Target, a ferritin/DPS domain-containing protein from Piscirickettsiaceae: MSVINQLKTIQADAHAYYLQLHQIHWLVQGTRFKAMHEMTEGYYERMSELYDDAAERLLQKGALPLLNLDELKAASTLPALTETRFDEKAVLAYVESMLAHWIKAFKALAEAAEAEDDRVTTAIADEQMEVLEKDDWMLKATKGEAVYK

Starting nanobody (numbered sequentially, not by an antibody scheme): QVQLQESGGGLEQAGDSLRLSCAASGLTSYSKRFGWFRQAPGKEREFVAYIRVSDGRTYYTNSVKGRFTISRDNAKNTVYLQMNSLKPEDTAVYYCARLPAFGFRSDEDYYKYWGQGTQVTVSS

Here is the predicted structure of the unmutated complex.
């Protein structure tokens, strides 16, 4: 898949995650409410940044970004989030799945960018993978999972 | 390699204004996000302000909203913090730093390429 098409998918999925993280943010319940409420807010703010960055990178490469809800929905790979109640376990599982999704997406983007000799997109993808690996480590530590051995 | 250098700190009286500068070198076309942090004596370093320089989007910690303004001069590769209506509680070492793509804007652990800091002292 081309760098351009992967950036469009990233733009669309960032938009979809932004919406789904708001749904979780509104509907989380339990003794860990405040922590999960704040965590989801931090992540949806990051999805807003990614959404804009993907679109601006497309423009820098001479391509139009996705411009409307029909295009965004059509390009997104995310299934609908149908749940209306979330506890801490559900929130942490969702975030884990999202981090795995983004690690895979940015690895693929880096490979495609390298193949196209797109050094700027390669650097963007590599930098984002560093951030995501930090997120993954922090999430595993939060869940009490082993982070070494 | 990105390098950041703060300047403009000094001694001010409460109610005065001061403008901090953060000169950046080694930037690439994707170095878009910068923040100011401060550390008062005996306290943890805390987030103050953030800018995304491509579109001017900004965020501020609550204690500085309406008094501080973060801005950028693209021609000079410099980020500014305009501090108005200074209070003694603003006394701190002020640091600028670069946030990599998609990091958490108010979490210092996600910032890289820190400056050495500039002292701001506000007397009553």
């Amino acid at each position: 898949m081309s760098v351009i098409n992967q950036l469009k998918t990233i733009q669309a999925d960032a938009h979809a995650y932004y919406l789904q993280l708001h749904q979780i943010h509104w509907l989380v319940q339990g003794t860990r409410f405040k922590a999960m409420h704040e965590m989801t807010e931090g992540y949806y703010e990051r999805m807003s940044e990614l959404y804009d960055d993907a679109a601006e990178r497309l423009l820098q490469k001479g391509a139009l970004p996705l411009l409307n809800l029909d295009e965004l929905k059509a390009a997104s790979t995310l299934p609908a989030l149908t749940e209306t109640r979330f506890d801490e376990k559900a929130v942490l599982a969702y975030v884990e799945s999202m981090l795995a999704h983004w690690i895979k997406a940015f690895k693929a983007l880096a490979e495609a960018a390298e193949a196209e000799d797109d050094r700027v997109t390669t650097a963007i993808a590599d930098e984002q993978m560093e951030v995501l690996e930090k997120d993954d480590w922090m999430l595993k530590a939060t869940k009490g999972e082993a982070v070494y051995k | 390699q990105v390098q950041l250098q703060e300047s403009g700190g000094g001694l001010e009286q409460a109610g005065d204004s001061l403008r901090l500068s953060c000169a950046a070198s080694g930037l690439t076309s994707y170095s878009k996000r910068f923040g100011w942090f401060r550390q008062a004596p005996g306290k943890e370093r805390e987030f103050v302000a953030y800018i995304r320089v491509s579109d001017g989007r900004t965020y501020y910690t609550n204690s500085v909203k309406g008094r501080f303004t973060i801005s950028r001069d693209n021609a000079k590769n410099t980020v500014y913090l305009q501090m108005n209506s200074l209070k003694p509680e603003d006394t701190a070492v002020y640091y600028c730093a670069r946030l990599p793509a998609f990091g958490f804007r108010s979490d210092e652990d996600y910032y890289k390429y820190w400056g050495q800091g500039t002292q701001v002292t506000v007397s009553s």

All structures and effects on binding are computational predictions, not measurements.

## Round 1: Phe104Tyr

The binder's Phe104, in CDR3, rests against target Gly42, Tyr43 and Arg46. The Phe104Tyr mutant is classified, by prediction, as affinity-reducing. It cannot be placed reliably on the target, so contacts do not explain the cost of the added hydroxyl. The starting design remains the template, the best design so far.

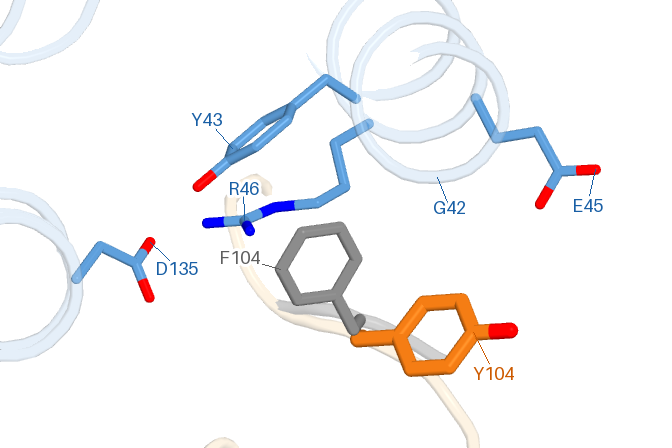
Phe104Tyr, with the old side chain gray, the new one orange, and target residues including Gly42, Tyr43 and Arg46 blue. Dashes in these pictures mark polar contacts in a single prediction; the description keeps to bonds found in a majority of the models.

## Round 2: Asp55Asn/Gly103Ala

Asp55 in CDR2 has no stable target contact, and Gly103 in CDR3 only grazes target Arg46 and Val131. With Asp55Asn/Gly103Ala, the nanobody is predicted to bind far better than the template. Asn55 hydrogen-bonds to target Asp52, and Ala103 sits against Val131. Removing a negative charge near an acidic surface and adding a methyl beside a valine could each help, but their effects are not separated. Both changes enter the template.

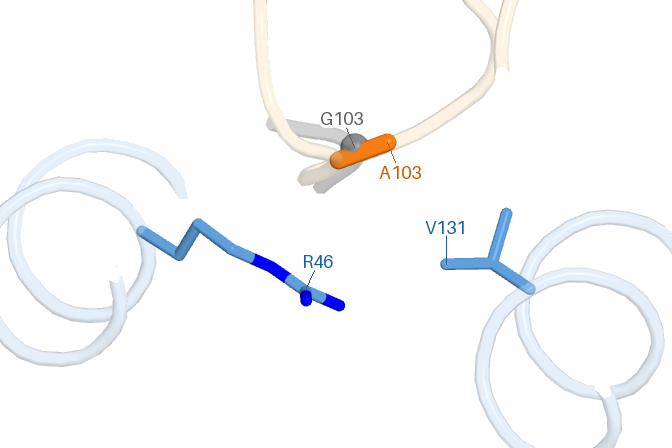
Gly103Ala with target Arg46 and Val131.

## Round 3: Arg52Asp/Asn55Arg

In CDR2, Arg52 forms salt bridges with target Glu49, Asp52, Asp53 and Glu56, while Asn55 hydrogen-bonds to target Asp52. When Arg52Asp/Asn55Arg is introduced, predicted affinity falls. The new aspartate brings a negative charge close to Glu49, and binder Arg55 merely leans on that glutamate. Repulsion probably replaces attraction, and the relocated arginine does not compensate. The template is unchanged.

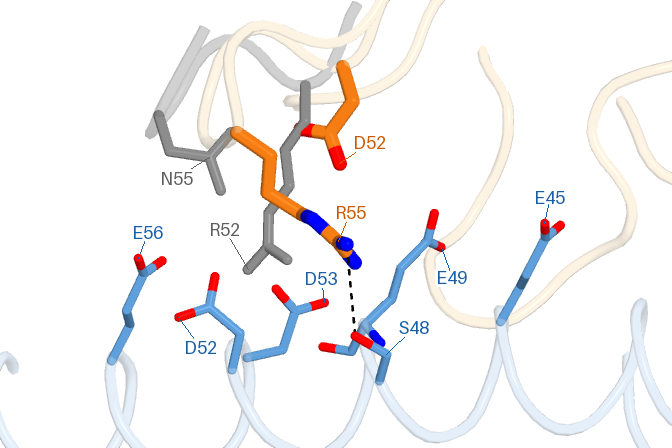
Arg52Asp/Asn55Arg with target Glu49, Asp52, Asp53 and Glu56.

## Round 4: Tyr110Gly

Tyr110 in CDR3 lies against target Val131 and Lys134 and hydrogen-bonds to Asp135. The computed verdict on Tyr110Gly is a severely impaired binder, and the template keeps tyrosine. No dependable binding geometry emerges. Glycine has neither ring nor hydroxyl, so the likely cause is the loss of both nonpolar and polar anchoring.

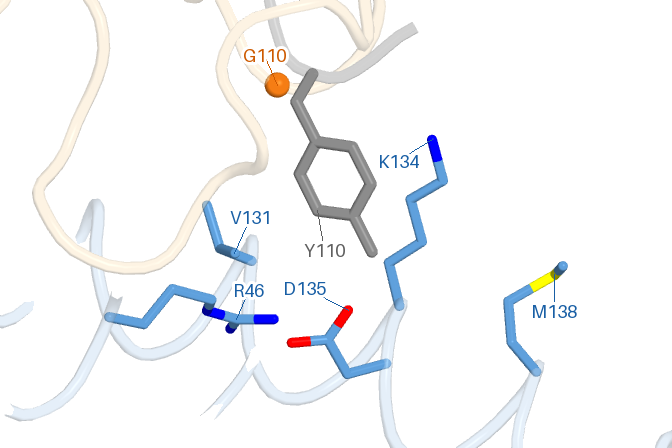
Tyr110Gly with target Val131, Lys134 and Asp135.

## Round 5: Pro100Leu

Pro100 in CDR3 contacts target Glu127 and Val131. The predicted classification of the Pro100Leu mutant is affinity-enhancing. Leucine keeps those contacts and reaches target Glu130. The binder's Ala101 backbone gains a hydrogen bond to Glu127 and its Phe102 meets target Glu49, although its Tyr50 loses a hydrogen bond to Glu49. Leucine plausibly covers more of the helix while freeing the loop from proline's constraint. The change is carried forward.

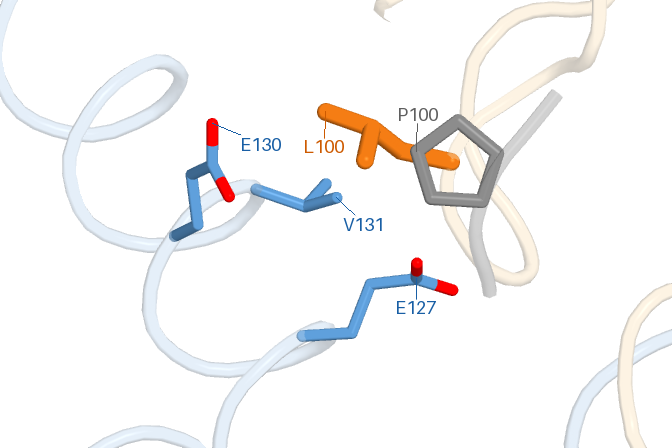
Pro100Leu with target Glu127, Glu130 and Val131.

## Round 6: Arg33Ala

Arg33 in CDR1 forms salt bridges with target Glu49 and Asp53. Arg33Ala gives a binder expected to be on par with the template, which is retained. Alanine makes no lasting contact, and binder Lys32 and Arg52 also lose salt bridges, while Tyr50 regains its hydrogen bond to Glu49. The remaining basic residues may suffice for this acidic patch, though the contacts do not fully explain the tolerance.

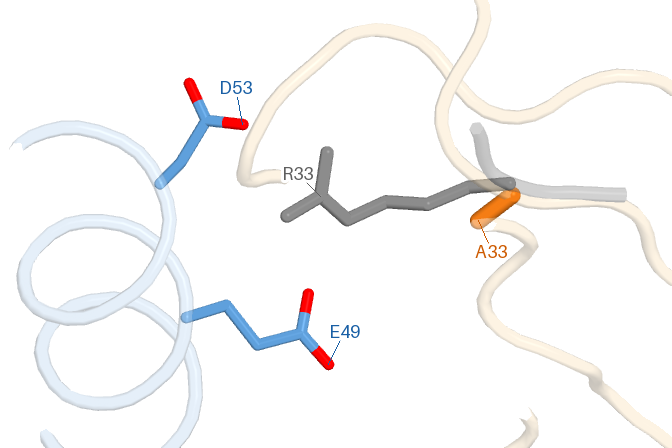
Arg33Ala with target Glu49 and Asp53.

## Round 7: Phe104Ile

The binder's Phe104 ring covers target Gly42, Tyr43 and Arg46. When Phe104Ile is put into the binder, modelled affinity falls sharply. Isoleucine only brushes Arg46. Hydrophobicity alone seems insufficient: a shorter, branched side chain probably cannot lie across the helix at Gly42 as a flat ring does. Phenylalanine stays.

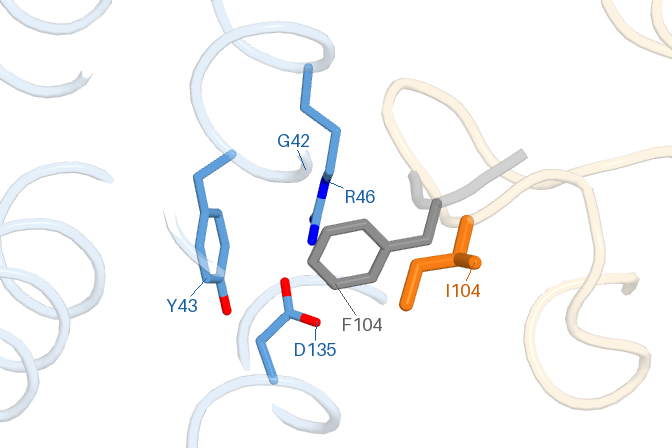
Phe104Ile with target Gly42, Tyr43 and Arg46.

## Round 8: Arg57Tyr/Phe104Tyr

Arg57 in CDR2 pairs with target Glu49, and Phe104 in CDR3 contacts target Gly42, Tyr43 and Arg46. For Arg57Tyr/Phe104Tyr, the predicted verdict is a strongly impaired binder. Tyr57 finds no steady partner, and Tyr104 keeps Gly42 and Arg46 but loses Tyr43. The binder's Ala101 also loses its backbone hydrogen bond. Phe104Tyr is unfavorable alone in round 1, and the missing salt bridge may add to the cost. Neither change is kept.

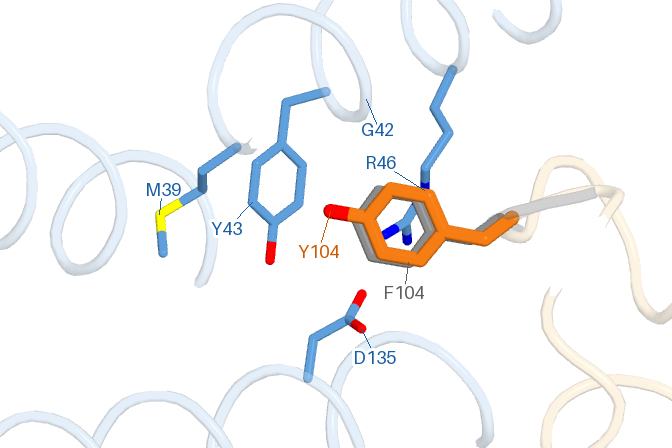
Phe104Tyr with target Met39, Gly42, Tyr43 and Arg46.

## Round 9: Leu100Gly

Leu100 in CDR3 spans target Glu127, Glu130 and Val131. The Leu100Gly mutant is computed to be affinity-reducing. Glycine scarcely reaches Glu127, and neighboring binder contacts shift: Ala101 loses its backbone hydrogen bond and replaces Ala103 against Val131. A substantial side chain here appears both to cover the helix and to position the loop. The template retains leucine.

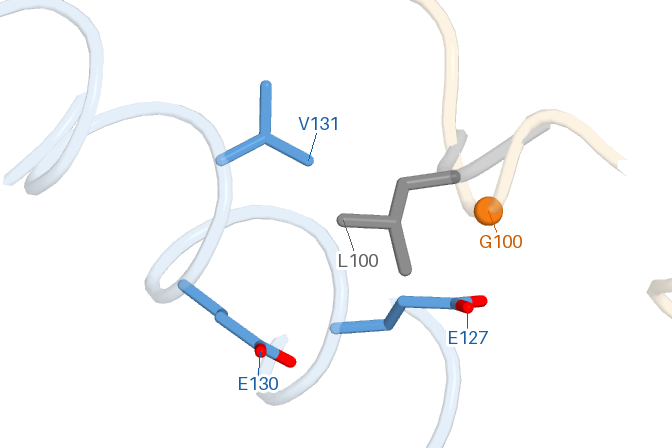
Leu100Gly with target Glu127, Glu130 and Val131.

## Round 10: Ala101Gly

Ala101 in CDR3 hydrogen-bonds through its backbone to target Glu127. With Ala101Gly, the nanobody is predicted to bind better than the template. The bond persists, and binder Phe102 gains contact with target Ile124 and a backbone hydrogen bond to Gln128, while leaving target Phe106. Removing the methyl may let the loop settle more favorably against the helix. This variant becomes the template.

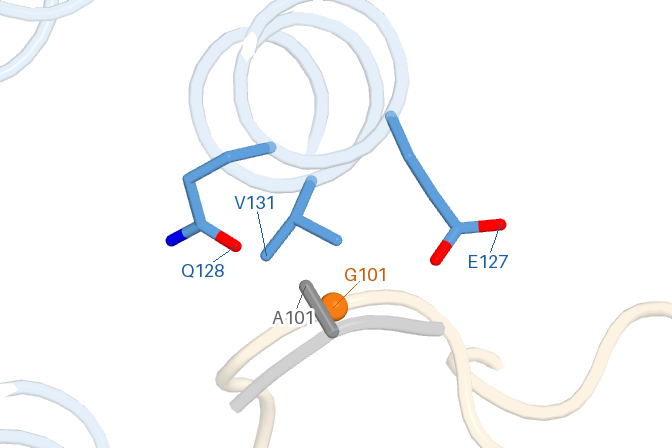
Ala101Gly with target Glu127, Gln128 and Val131.

## Round 11: Gly101Gln

The binder's Gly101 engages target Glu127 through a backbone hydrogen bond. When Gly101Gln is introduced, predicted affinity drops steeply. Glutamine keeps that bond, touches target Ile124 and Glu127, and hydrogen-bonds to the Ile124 backbone. However, binder Phe102 loses Ile124, and binder Lys32 and Arg57 lose salt bridges. The larger side chain seems to win contacts by displacing its neighbors, consistent with glycine also outperforming alanine. Glycine stays.

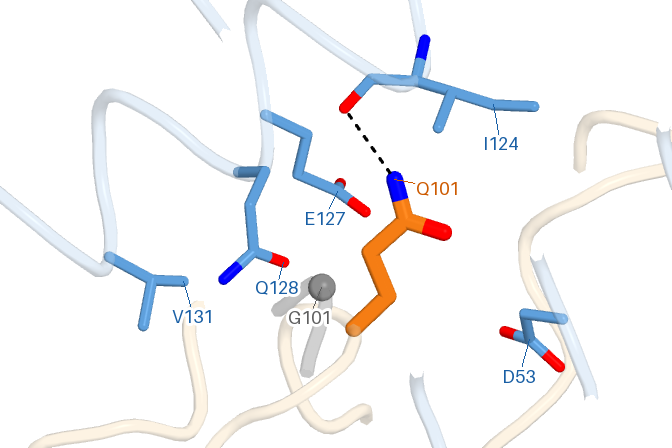
Gly101Gln with target Ile124, Glu127 and Gln128.

## Round 12: Lys32Thr/Arg33Phe

In CDR1, Lys32 forms a salt bridge with target Asp53, and Arg33 with Glu49 and Asp53. The modelled verdict on Lys32Thr/Arg33Phe is a greatly impaired binder, and the template stands. Thr32 has no persistent contact, Phe33 rests on Glu49 without balancing its charge, and binder Arg52 loses its bridge to Glu49. Since Arg33Ala is tolerated, the cause may be losing Lys32, removing both charges, or placing a bulky ring among carboxylates.

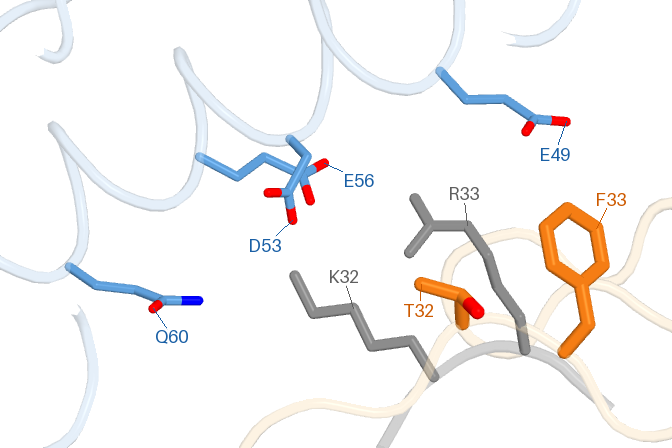
Lys32Thr/Arg33Phe with target Glu49, Asp53 and Glu56.

## Round 13: Phe104Gln/Tyr110Asn

In CDR3, Phe104 meets target Gly42, Tyr43 and Arg46, while Tyr110 lies along Val131, Lys134 and Asp135, hydrogen-bonding to the last. The Phe104Gln/Tyr110Asn mutant is predicted to be affinity-reducing and is not kept. Gln104 only skims Arg46, and Asn110 offers just a hydrogen bond to Lys134. Binder Phe102 also loses several contacts. The amides probably cannot replace the broad surfaces of the rings, although each change's share is unknown.

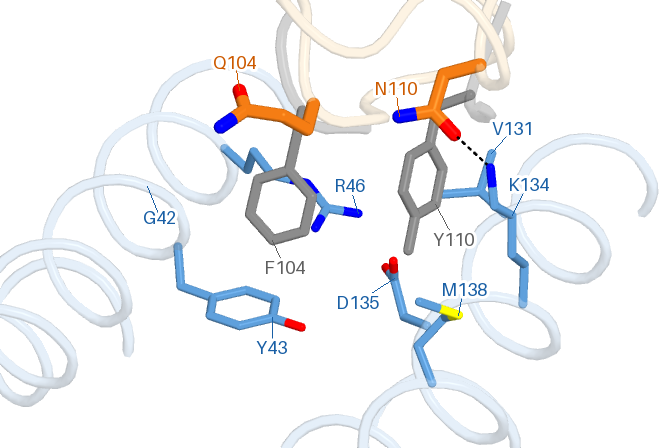
Phe104Gln/Tyr110Asn with target Gly42, Tyr43, Arg46, Val131, Lys134 and Asp135.

## Round 14: Arg33Ala

In the template that now carries Gly101, Arg33 still pairs with target Glu49 and Asp53. Arg33Ala in this binder is expected to bind about as well as the template. Those bridges vanish, as does that of binder Lys32, but binder Ser31 and Asn55 gain hydrogen bonds to target Asp53 and Asp52, respectively. The polar network seems able to reorganize around the gap. The template keeps Arg33.

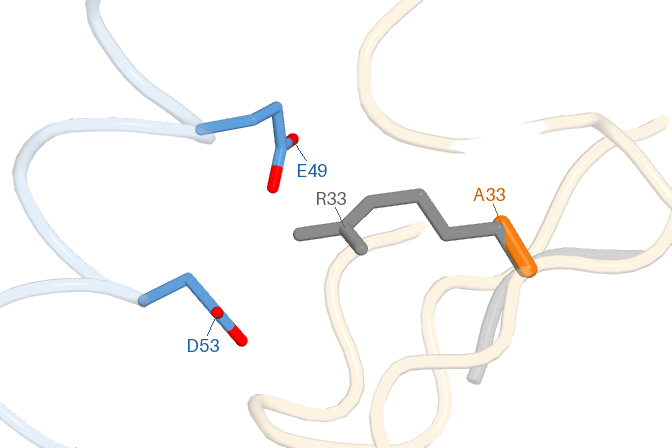
Arg33Ala beside target Glu49 and Asp53.

## Round 15: Ala103Tyr

Ala103 in CDR3 sits against target Val131. When Ala103Tyr is put into the binder, computed affinity falls markedly, and the change is discarded. The complex is too uncertain for contacts to be read. One plausible explanation is that a site accommodating glycine or alanine has no room for a phenol ring.

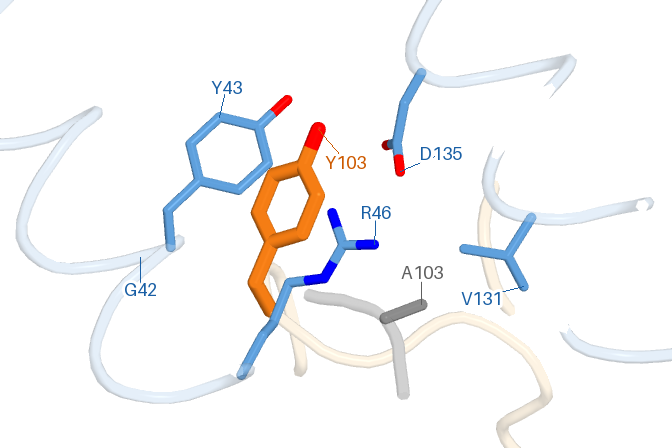
Ala103Tyr, laid onto the template's pose, with target Tyr43, Arg46, Val131 and Asp135.

## Final design

The best design is the round 10 template, which carries Asp55Asn/Pro100Leu/Ala101Gly/Gly103Ala and is predicted to bind far better than the start, with a confidently modelled interface.

Final sequence: QVQLQESGGGLEQAGDSLRLSCAASGLTSYSKRFGWFRQAPGKEREFVAYIRVSNGRTYYTNSVKGRFTISRDNAKNTVYLQMNSLKPEDTAVYYCARLLGFAFRSDEDYYKYWGQGTQVTVSS

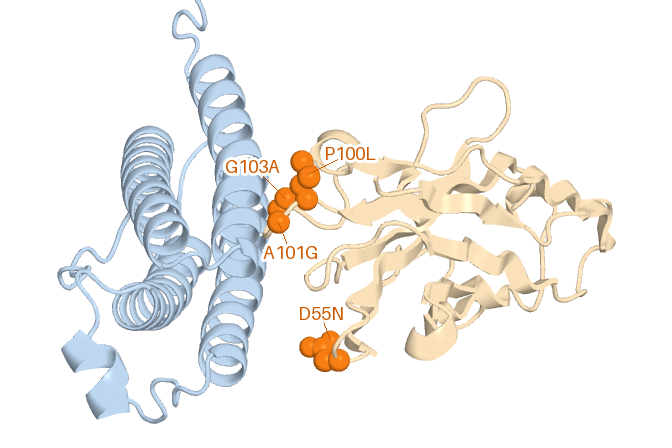
The final complex, with the target pale blue, the binder pale orange, and side chains that differ from the start as orange spheres.

The predictions favor a binder that meets this acidic, helical surface with positive charge. Binder Lys32, Arg33, Arg52 and Arg57 face the cluster of target Glu49, Asp52, Asp53 and Glu56, although Arg33 can give way to alanine. Binder Arg98, Arg105 and Lys112 pair with target Glu127, Glu45 and Glu130, respectively, but are untested. Neutral Asn55 is favored only as part of a joint change with Ala103, and has no steady contact in the final model.

They also favor a closely fitted CDR3: leucine at 100 to cover the helix, glycine at 101 and alanine at 103 flanking the extensively engaged Phe102, phenylalanine at 104 over target Gly42, Tyr43 and Arg46, and tyrosine at 110 reaching target Asp135. Changes to avoid, on these predictions, are adding negative charge near target Glu49, replacing both CDR1 charges together, placing large side chains at binder positions 101 or 103, stripping those at 100 or 110, and exchanging Phe104, even for tyrosine.